# Shaping a minibinder for a halobacterial thiamine-binding domain protein

A surface that mixes exposed hydrocarbon with acidic side chains poses a chemical problem. Covering nonpolar groups releases ordered water, but covering polar groups costs them their hydration, and charges can attract or repel from a distance. The target here, a thiamine-binding protein domain-containing protein from Halobacteria, presented such a mixture across a helix, neighboring strands and their loops.

Target sequence: MTVTASLSISPVDDSDVDFDAEVAAAIEALEDCDVRYETHPMETTLEANGLDAVFNAAQVATEAVDARRVATTLKIDHYREESLAVEEKVDRVEEHLDGEARSQ

The starting binder, a helical protein of 84 residues: SNFLESINFFGMFLFVEYLEKRLKKTDDPEVIRRLLSRVELLLRILAEVEKDEVLRNKPQFAEVRRRAEELREAVKKKLAEVTS

Predicted complex (target, then binder):
């Protein structure tokens, strides 16, 4: 069973946030999770064998960011019938970026 | 526009950091070429962000652009080294 997701983390009120340090902390947290991840300019994609690993990754990455307020968006795509959803997920991200580029 | 409202500088810093780590772990020219295209995409996005007066004046804009430009040069250098 494969779960894929899109993760976006945003520290709010970020005037005192050291982005280099907090980005490093978020990456280290994700490296310790039972997920594969790939970053893109607008989001991070996650892949795991279960929903619990996806939620855990979102939680620990959010908690790793030392900011007064952190806004996190998680969009889950739970594909219950096949284990090959990763390749389909990548194709959809590329189509989204191409659509935005054309509109500009 | 909706594009500019979705801009997340933290996400862009995360992207740069991720690509830097991948560049250090690979000598495969095909992987390095893909890293180059990924950083070029970020720079294209940043060129659009630069059109917005509020966003371009945020310190994070200048910093992430600087890091992205440095990364592009590092990727080009490594690509030349592994294909020479």
């Amino acid at each position: 069973m494969t779960v894929t997701a899109s993760l976006s983390i945003s520290p709010v009120d970020d005037s005192d946030v050291d982005f280099d340090a907090e980005v490093a902390a978020a990456i280290e947290a994700l490296e310790d999770c039972d997920v594969r991840y790939e970053t893109h300019p607008m989001e991070t994609t996650l892949e795991a064998n279960g929903l619990d690993a996806v939620f855990n990754a979102a939680q620990v990455a959010t908690e790793a960011v030392d900011a007064r307020r952190v806004a996190t968006t998680l969009k889950i795509d739970h594909y219950r019938e096949e284990s090959l959803a990763v390749e389909e997920k990548v194709d959809r991200v590329e189509e989204h970026l191409d659509g935005e580029a054309r509109s500009q | 526009s909706n594009f500019l409202e979705s801009i997340n500088f933290f996400g862009m810093f995360l992207f740069v950091e991720y690509l830097e780590k991948r560049l250090k772990k690979t000598d495969d020219p095909e992987v390095i070429r893909r890293l180059l295209s990924r950083v070029e995409l970020l720079l294209r996005i940043l060129a659009e962000v630069e059109k917005d007066e509020v966003l371009r004046n945020k310190p994070q804009f200048a910093e992430v652009r600087r890091r992205a430009e440095e990364l592009r040069e590092a990727v080009k250098k490594k690509l030349a080294e592994v294909t020479s």

Every structure and effect described below was predicted by computation, and none was measured. Each design made one mutation in the working design, meaning the best binder up to that point.

## 1. F13A

In the binder's first helix, F13 rested against target F19. Cutting it back to alanine left predicted binding about the same. A13 touched target V23, while binder F10 gained contact with target A26 and binder F3 lost target M42. The ring at position 13 appeared dispensable, but the starting sequence remained the working design.

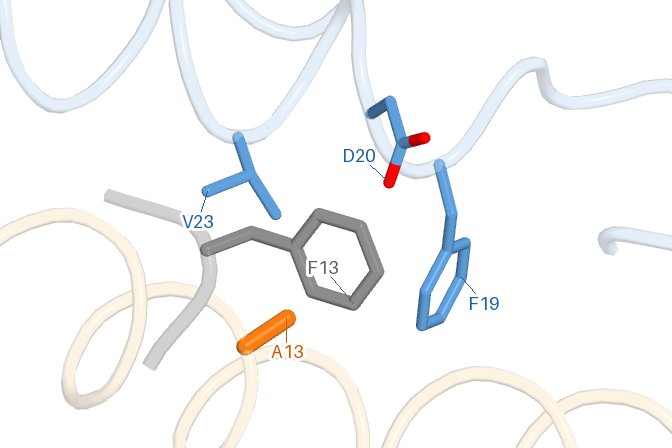
F13A is shown with the old side chain in gray, the new one in orange, and target F19, D20 and V23 in blue. Each close-up shows one of several predicted models, with close polar atoms joined by dashes; the description keeps to bonds found in a majority of the models.

## 2. G11Q

Binder G11, also in the first helix, only grazed target I9, H40 and P41. Replacing it with glutamine was predicted to improve binding.

Q11 hydrogen-bonded to target T44 and to the backbone of target H40 and E43, and it lay against target M42 and E43. Glutamine carries an amide that both donates and accepts hydrogen bonds, so it probably filled space that glycine had left empty while satisfying the polar groups around it. G11Q was carried forward.

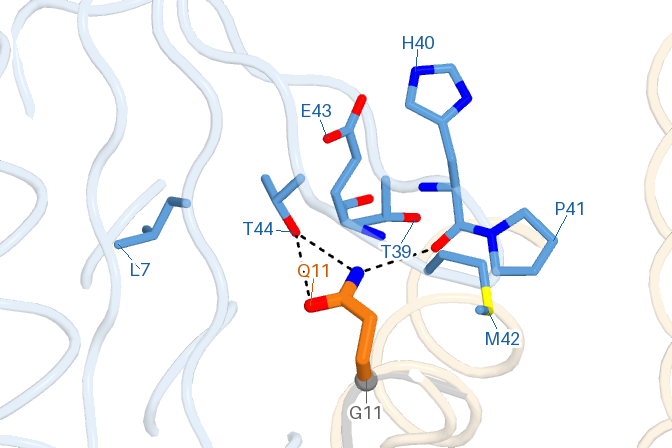
G11Q is shown with target L7 and the stretch from T39 to T44.

## 3. F13G

Binder F13, now touching target F19 and V23, was reduced to glycine. The calculation showed no real preference, and F13 stayed. G13 scarcely reached either partner, but contacts appeared between binder F10 and target A26, binder E17 and target A24, and binder E63 and target F19. These adjustments may have offset the missing ring.

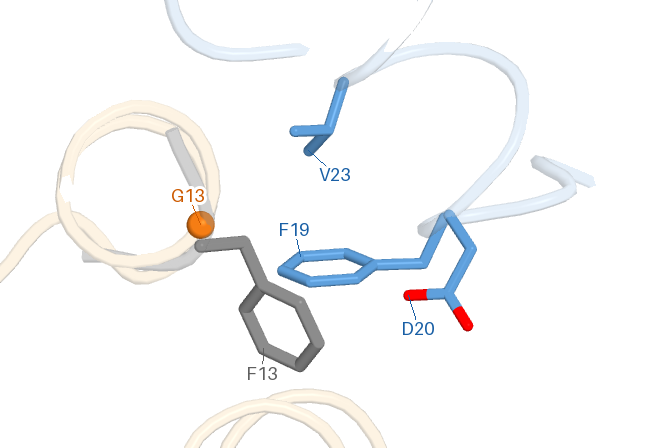
F13G is shown beside target F19, D20 and V23.

## 4. S6E

S6, in a binder loop, made only glancing contact with target M42. Glutamate in its place had little effect on predicted binding and was not adopted. E6 brushed the same methionine just as lightly, suggesting that this position was too peripheral for the added charge to matter.

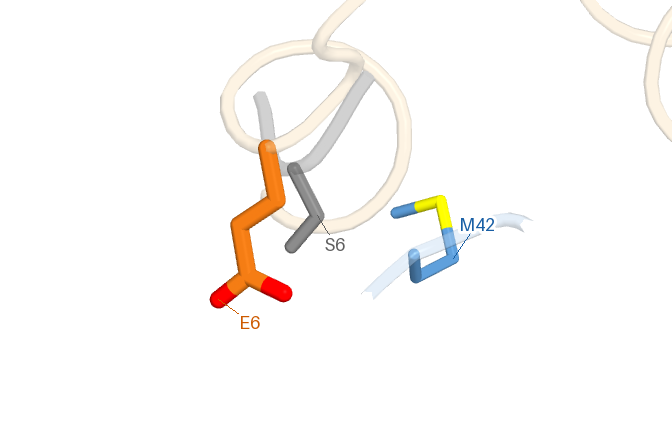
S6E is shown near target M42.

## 5. E63R

E63, in the binder's fourth helix, had no stable partner in the working design, although it had been close to target D20 in the starting complex. Reversing its charge with arginine was favored by the calculation.

R63 formed a salt bridge with target D20. The gain could have come from this attraction, from removing a carboxylate near an acidic part of the target, or from both, since a charge reversal cannot separate the two effects. E63R joined the working design.

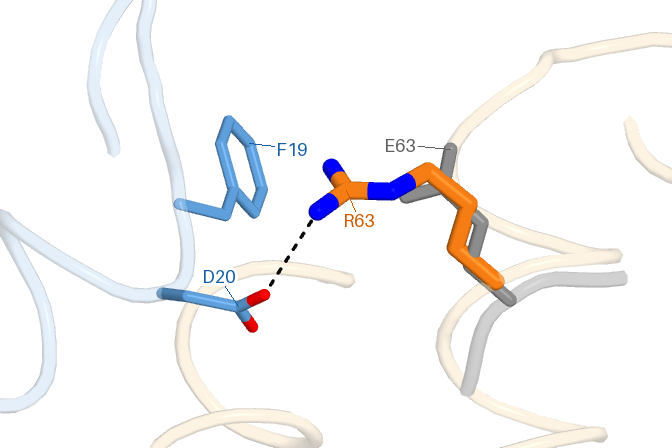
E63R is shown with target F19 and D20.

## 6. Q11G

Binder Q11, with its hydrogen bonds to target H40, E43 and T44, was returned to glycine. This was predicted to weaken binding greatly. G11 only skimmed target H40 and P41, and binder I7 lost its contact with target M42. The glutamine therefore seemed both to grip the target and to help seat the nearby binder loop. Q11 was retained.

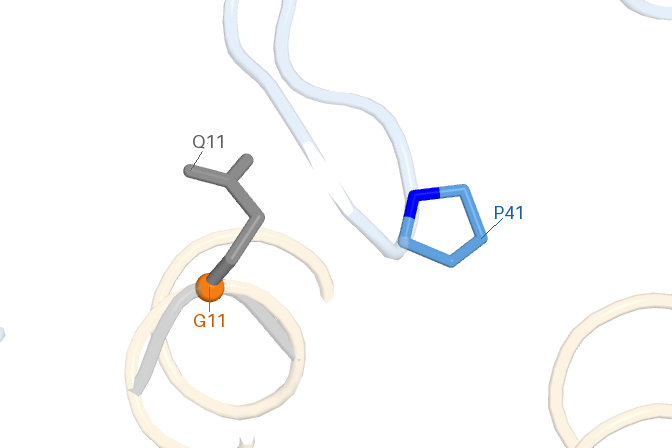
Q11G is shown near target P41, with the old binder superimposed on the new pose.

## 7. L41P

L41, in the binder's second helix, leaned on target P41. With proline substituted, predicted binding was essentially unchanged. The new residue had no lasting contact, but neighboring binder L42 took up target P41, which may have compensated. Proline often strains a helix, yet no net penalty was evident here. The working design kept leucine.

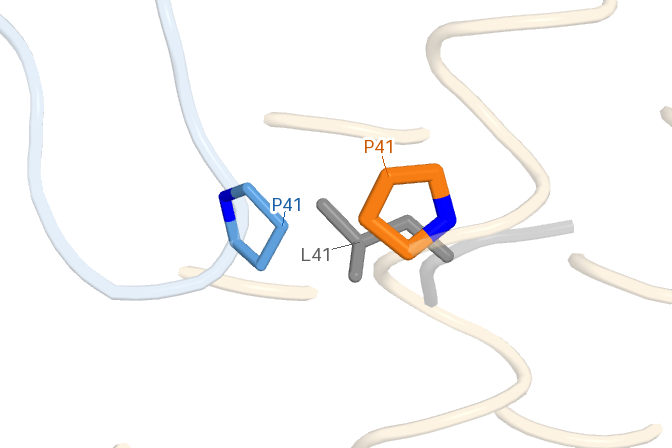
Binder mutation L41P is shown opposite target P41.

## 8. E17Y

Binder E17 lay across target V23 and I27, a nonpolar patch on the target helix. Exchanging it for tyrosine was predicted to strengthen binding.

Y17 kept those contacts and added target A24. Elsewhere, binder Q60 gained a hydrogen bond to the backbone of target V17, and binder R63 lost its salt bridge with target D20. An aromatic ring probably covered this patch better than a carboxylate, which is costly to strip of water, although the shifts elsewhere may also have contributed. E17Y was carried forward.

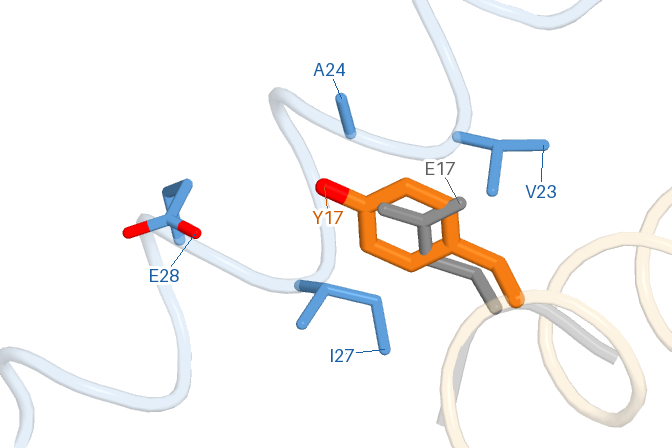
E17Y is shown against target V23, A24, I27 and E28.

## 9. R38D

From the binder's second helix, R38 ran alongside target E38, formed a salt bridge with it and hydrogen-bonded to the backbone of target T39. A change to aspartate was neither favored nor disfavored by the calculation. D38 held none of those interactions, so the contacts did not explain the tolerance. One possibility is that water competed well for these groups, leaving the pairing worth little. R38 stayed.

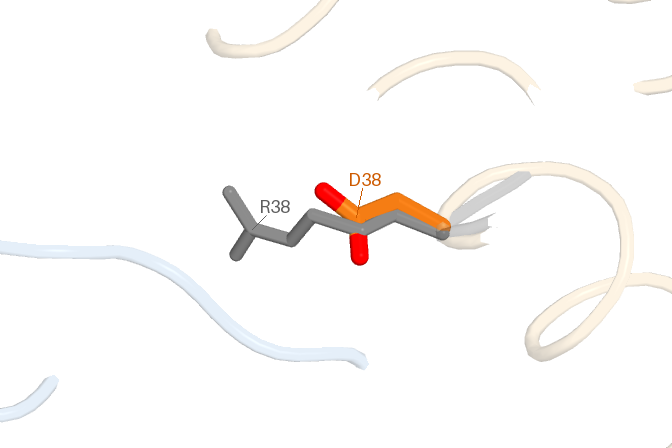
R38D is shown with the old binder overlaid on the new pose and no target residue near enough to draw.

## 10. N8L

Binder loop residue N8 hydrogen-bonded to target S8 and to the backbone of target I9, both in a strand. Leucine, similar in size but nonpolar, was predicted to impair binding severely.

L8 lost those bonds and touched target M42 instead. Nearby contacts rearranged: binder I7 left target M42, binder I7 and F10 met target S10, and binder S6 made a backbone hydrogen bond with that serine. These apparently could not replace an amide matched to the strand's polar groups. N8 was kept.

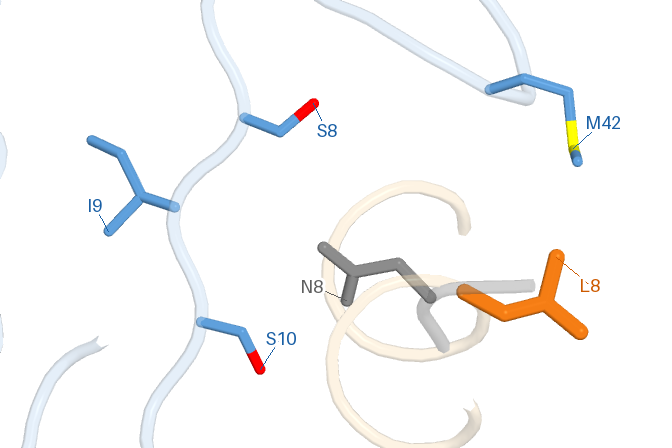
N8L is shown with target S8, I9, S10 and M42.

## 11. F10I

F10, in the binder's first helix, nestled among target I9, P11, F19, E22, V23 and V65. Its replacement by isoleucine was strongly disfavored by the calculation.

I10 still reached target P11, F19 and V23, but not I9, E22 or V65, and binder Q60 lost its bond to target V17. Being hydrophobic was evidently not enough. The shorter, branched side chain probably could not span the space between target strand and helix as the flat ring had. F10 remained.

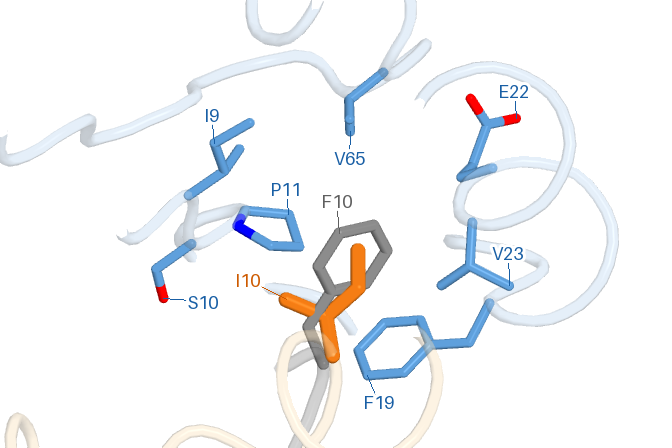
F10I is shown among target I9, S10, P11, F19, E22, V23 and V65.

## 12. L41Y

Binder L41, in contact with target P41, was enlarged to tyrosine. Predicted binding hardly moved, and the mutation was set aside. Y41 touched the same proline and found no further partner, so the extra bulk seemed to have nothing useful to cover.

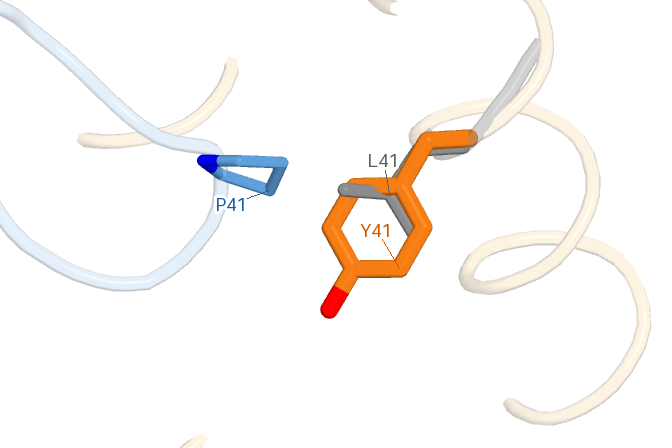
L41Y is shown next to target P41.

## 13. R38K

Lysine replaced binder R38, which had engaged target E38 and the backbone of target T39. The calculation rated the two designs about equally. K38 preserved the salt bridge but gave up the packing and the backbone bond. Together with the aspartate result, this suggested that little depended on position 38. The working design was unchanged.

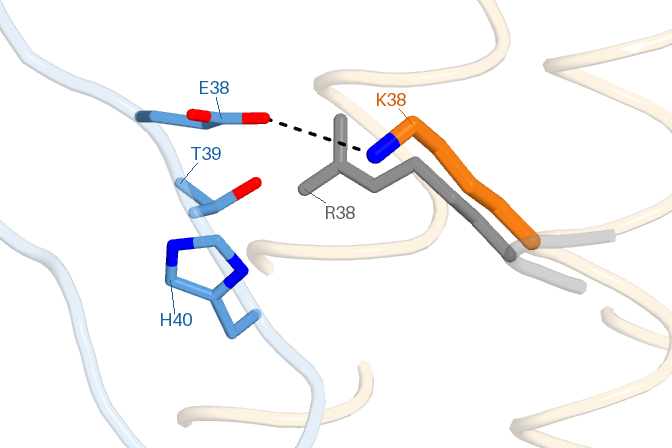
R38K is shown with target E38, T39 and H40.

## 14. R63L

Binder R63, by now hydrogen-bonded to the backbone of target D16, was changed to leucine. Binding was predicted to stay about level, although L63 had no consistent partner and binder Q60 lost its bond to target V17. A positive charge thus seemed unnecessary here, and the earlier gain from E63R may have owed more to removing glutamate. R63 was left in place.

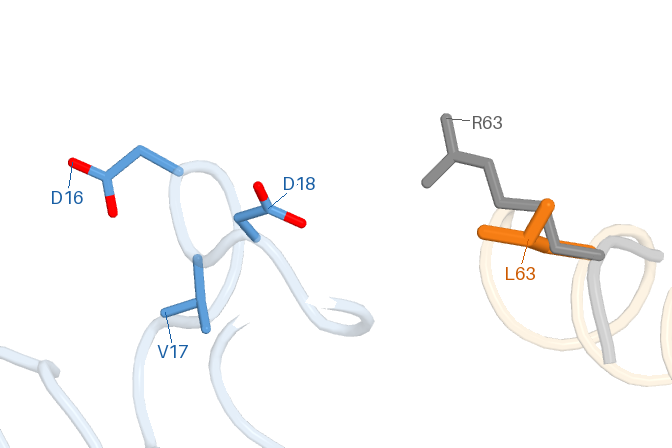
R63L is shown beside target D16, V17 and D18.

## 15. F13L

Leucine was tried in place of binder F13, which lay against target F19. It made no appreciable difference to predicted binding and was not kept. L13 maintained that contact, while binder R63 regained its salt bridge with target D20 and binder Q60 lost its bond to target V17. As with alanine and glycine, the interface appeared able to manage without this ring.

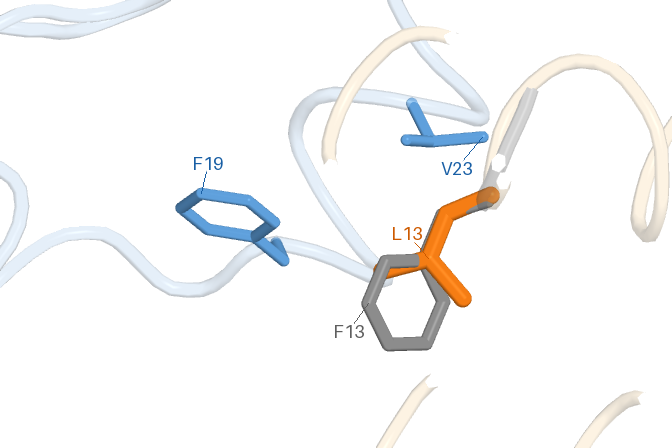
F13L is shown with target F19 and V23.

## 16. F3R

Near the binder's amino terminus, F3 had only a faint contact with target M42. Substituting arginine was predicted to neither strengthen nor weaken binding. R3 found no regular partner, consistent with a loop position at the fringe of the interface. F3 stayed.

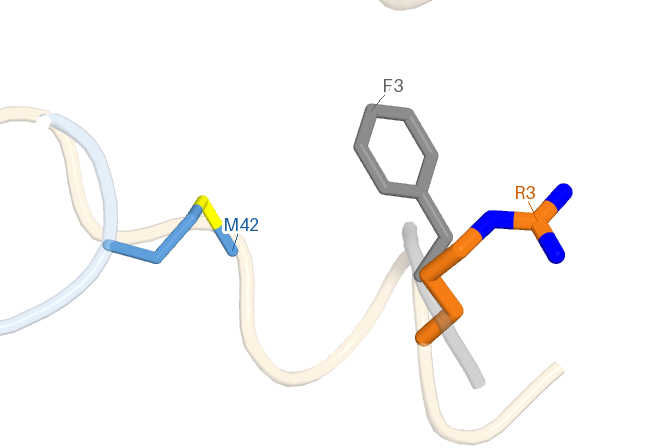
F3R is shown near target M42.

## 17. Q11L

Binder Q11, hydrogen-bonded to target T44 and the backbone of target H40 and E43, was swapped for leucine. The calculation disfavored this mutation.

L11 made contact with target S8 and M42 but could not supply the hydrogen bonds, and binder I7 again lost target M42. Since both glycine and leucine fell short of glutamine, the position seemed to need a polar tip as well as bulk. Q11 was retained.

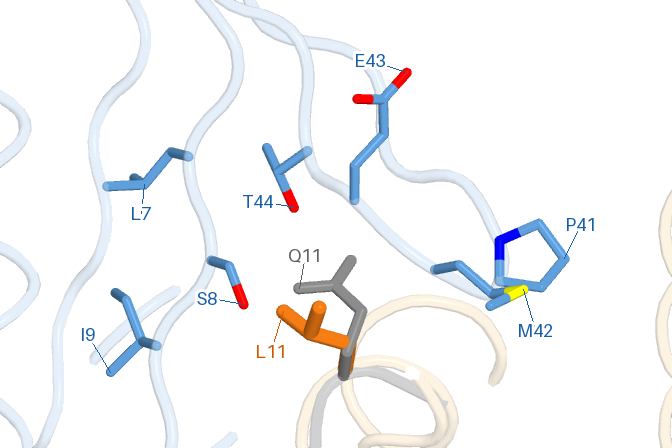
Q11L is shown between target residues L7 to I9 and P41 to T44.

## 18. R67N

R67, in the binder's fourth helix, formed a salt bridge with target D20. Changing it to asparagine left predicted binding much as before. N67 made no persistent contact. Binder P59 and Q60 settled against target V17, while Q60 lost its hydrogen bond there and its contact with target F19. The new packing may have balanced the losses, or the bridge may have contributed little. R67 was kept.

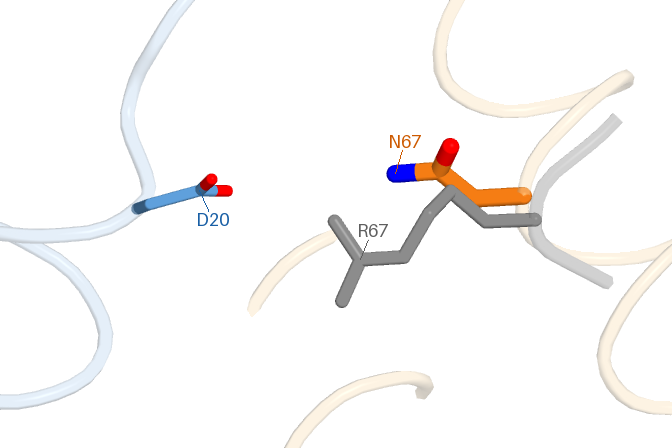
R67N is shown with target D20.

## 19. R63W

Tryptophan replaced binder R63, the partner of the target D16 backbone. The calculation was indifferent to the change, so arginine remained. W63 rested on target F19, and binder Q60 lost its bond to target V17. The similar results for arginine, leucine and tryptophan supported the inference that avoiding negative charge mattered most here.

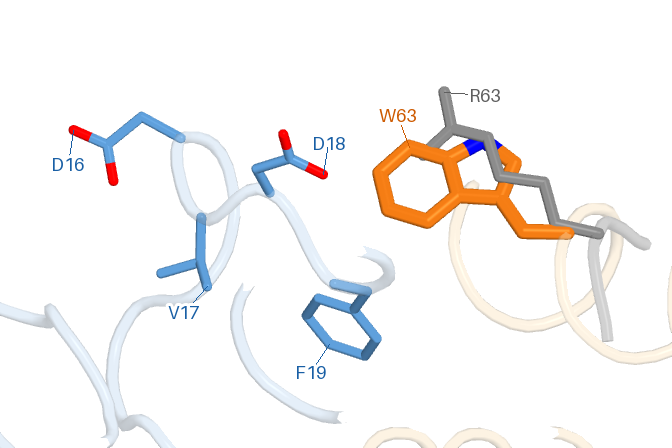
R63W is shown alongside target D16, V17, D18 and F19.

## The resulting binder

The best design overall was design 8, which combined G11Q, E17Y and E63R. It was predicted to bind far more strongly than the starting binder, and its interface was modelled with confidence.

Final sequence: SNFLESINFFQMFLFVYYLEKRLKKTDDPEVIRRLLSRVELLLRILAEVEKDEVLRNKPQFARVRRRAEELREAVKKKLAEVTS

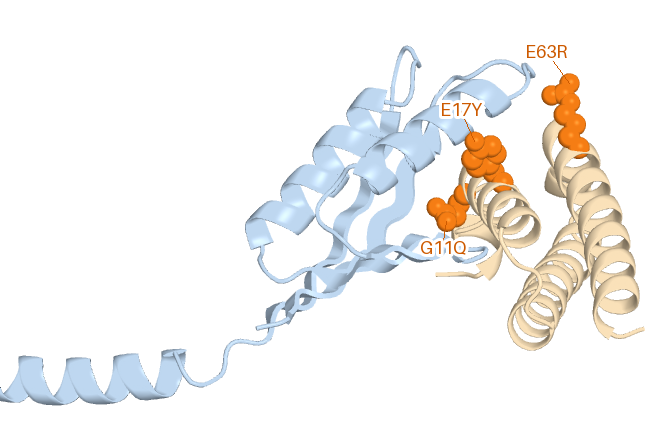
The whole final complex is shown with the target in pale blue, the binder in pale orange and the side chains that differ from the start as orange spheres.

## What this target wants from a binder

The predictions favored an interface carried by the binder's first helix and the loop before it. Amides suited binder positions 8 and 11, with asparagine bonding to target S8 and I9 and glutamine reaching target H40, E43 and T44. Aromatic rings suited binder positions 10 and 17, with phenylalanine between the target's strand and helix and tyrosine over target V23, A24 and I27. Binder I7, L14, F15, Y18, K21, I45 and Q60 also contacted the target, but they were never mutated, so their importance remained untested.

Binder positions 3, 6, 13, 38, 41 and 67 tolerated the substitutions tried, even where a salt bridge or an aromatic contact disappeared. Position 63 accepted positive, aliphatic and aromatic side chains alike, while glutamate there, near target D20, was less favored than arginine.

The calculations argued against exchanging either amide for leucine, leaving position 11 without a side chain, shrinking the ring at position 10 to isoleucine, and placing glutamate at position 17 or 63. Overall, they favored hydrogen-bonding groups where the target exposed its backbone and broad rings where it exposed hydrocarbon.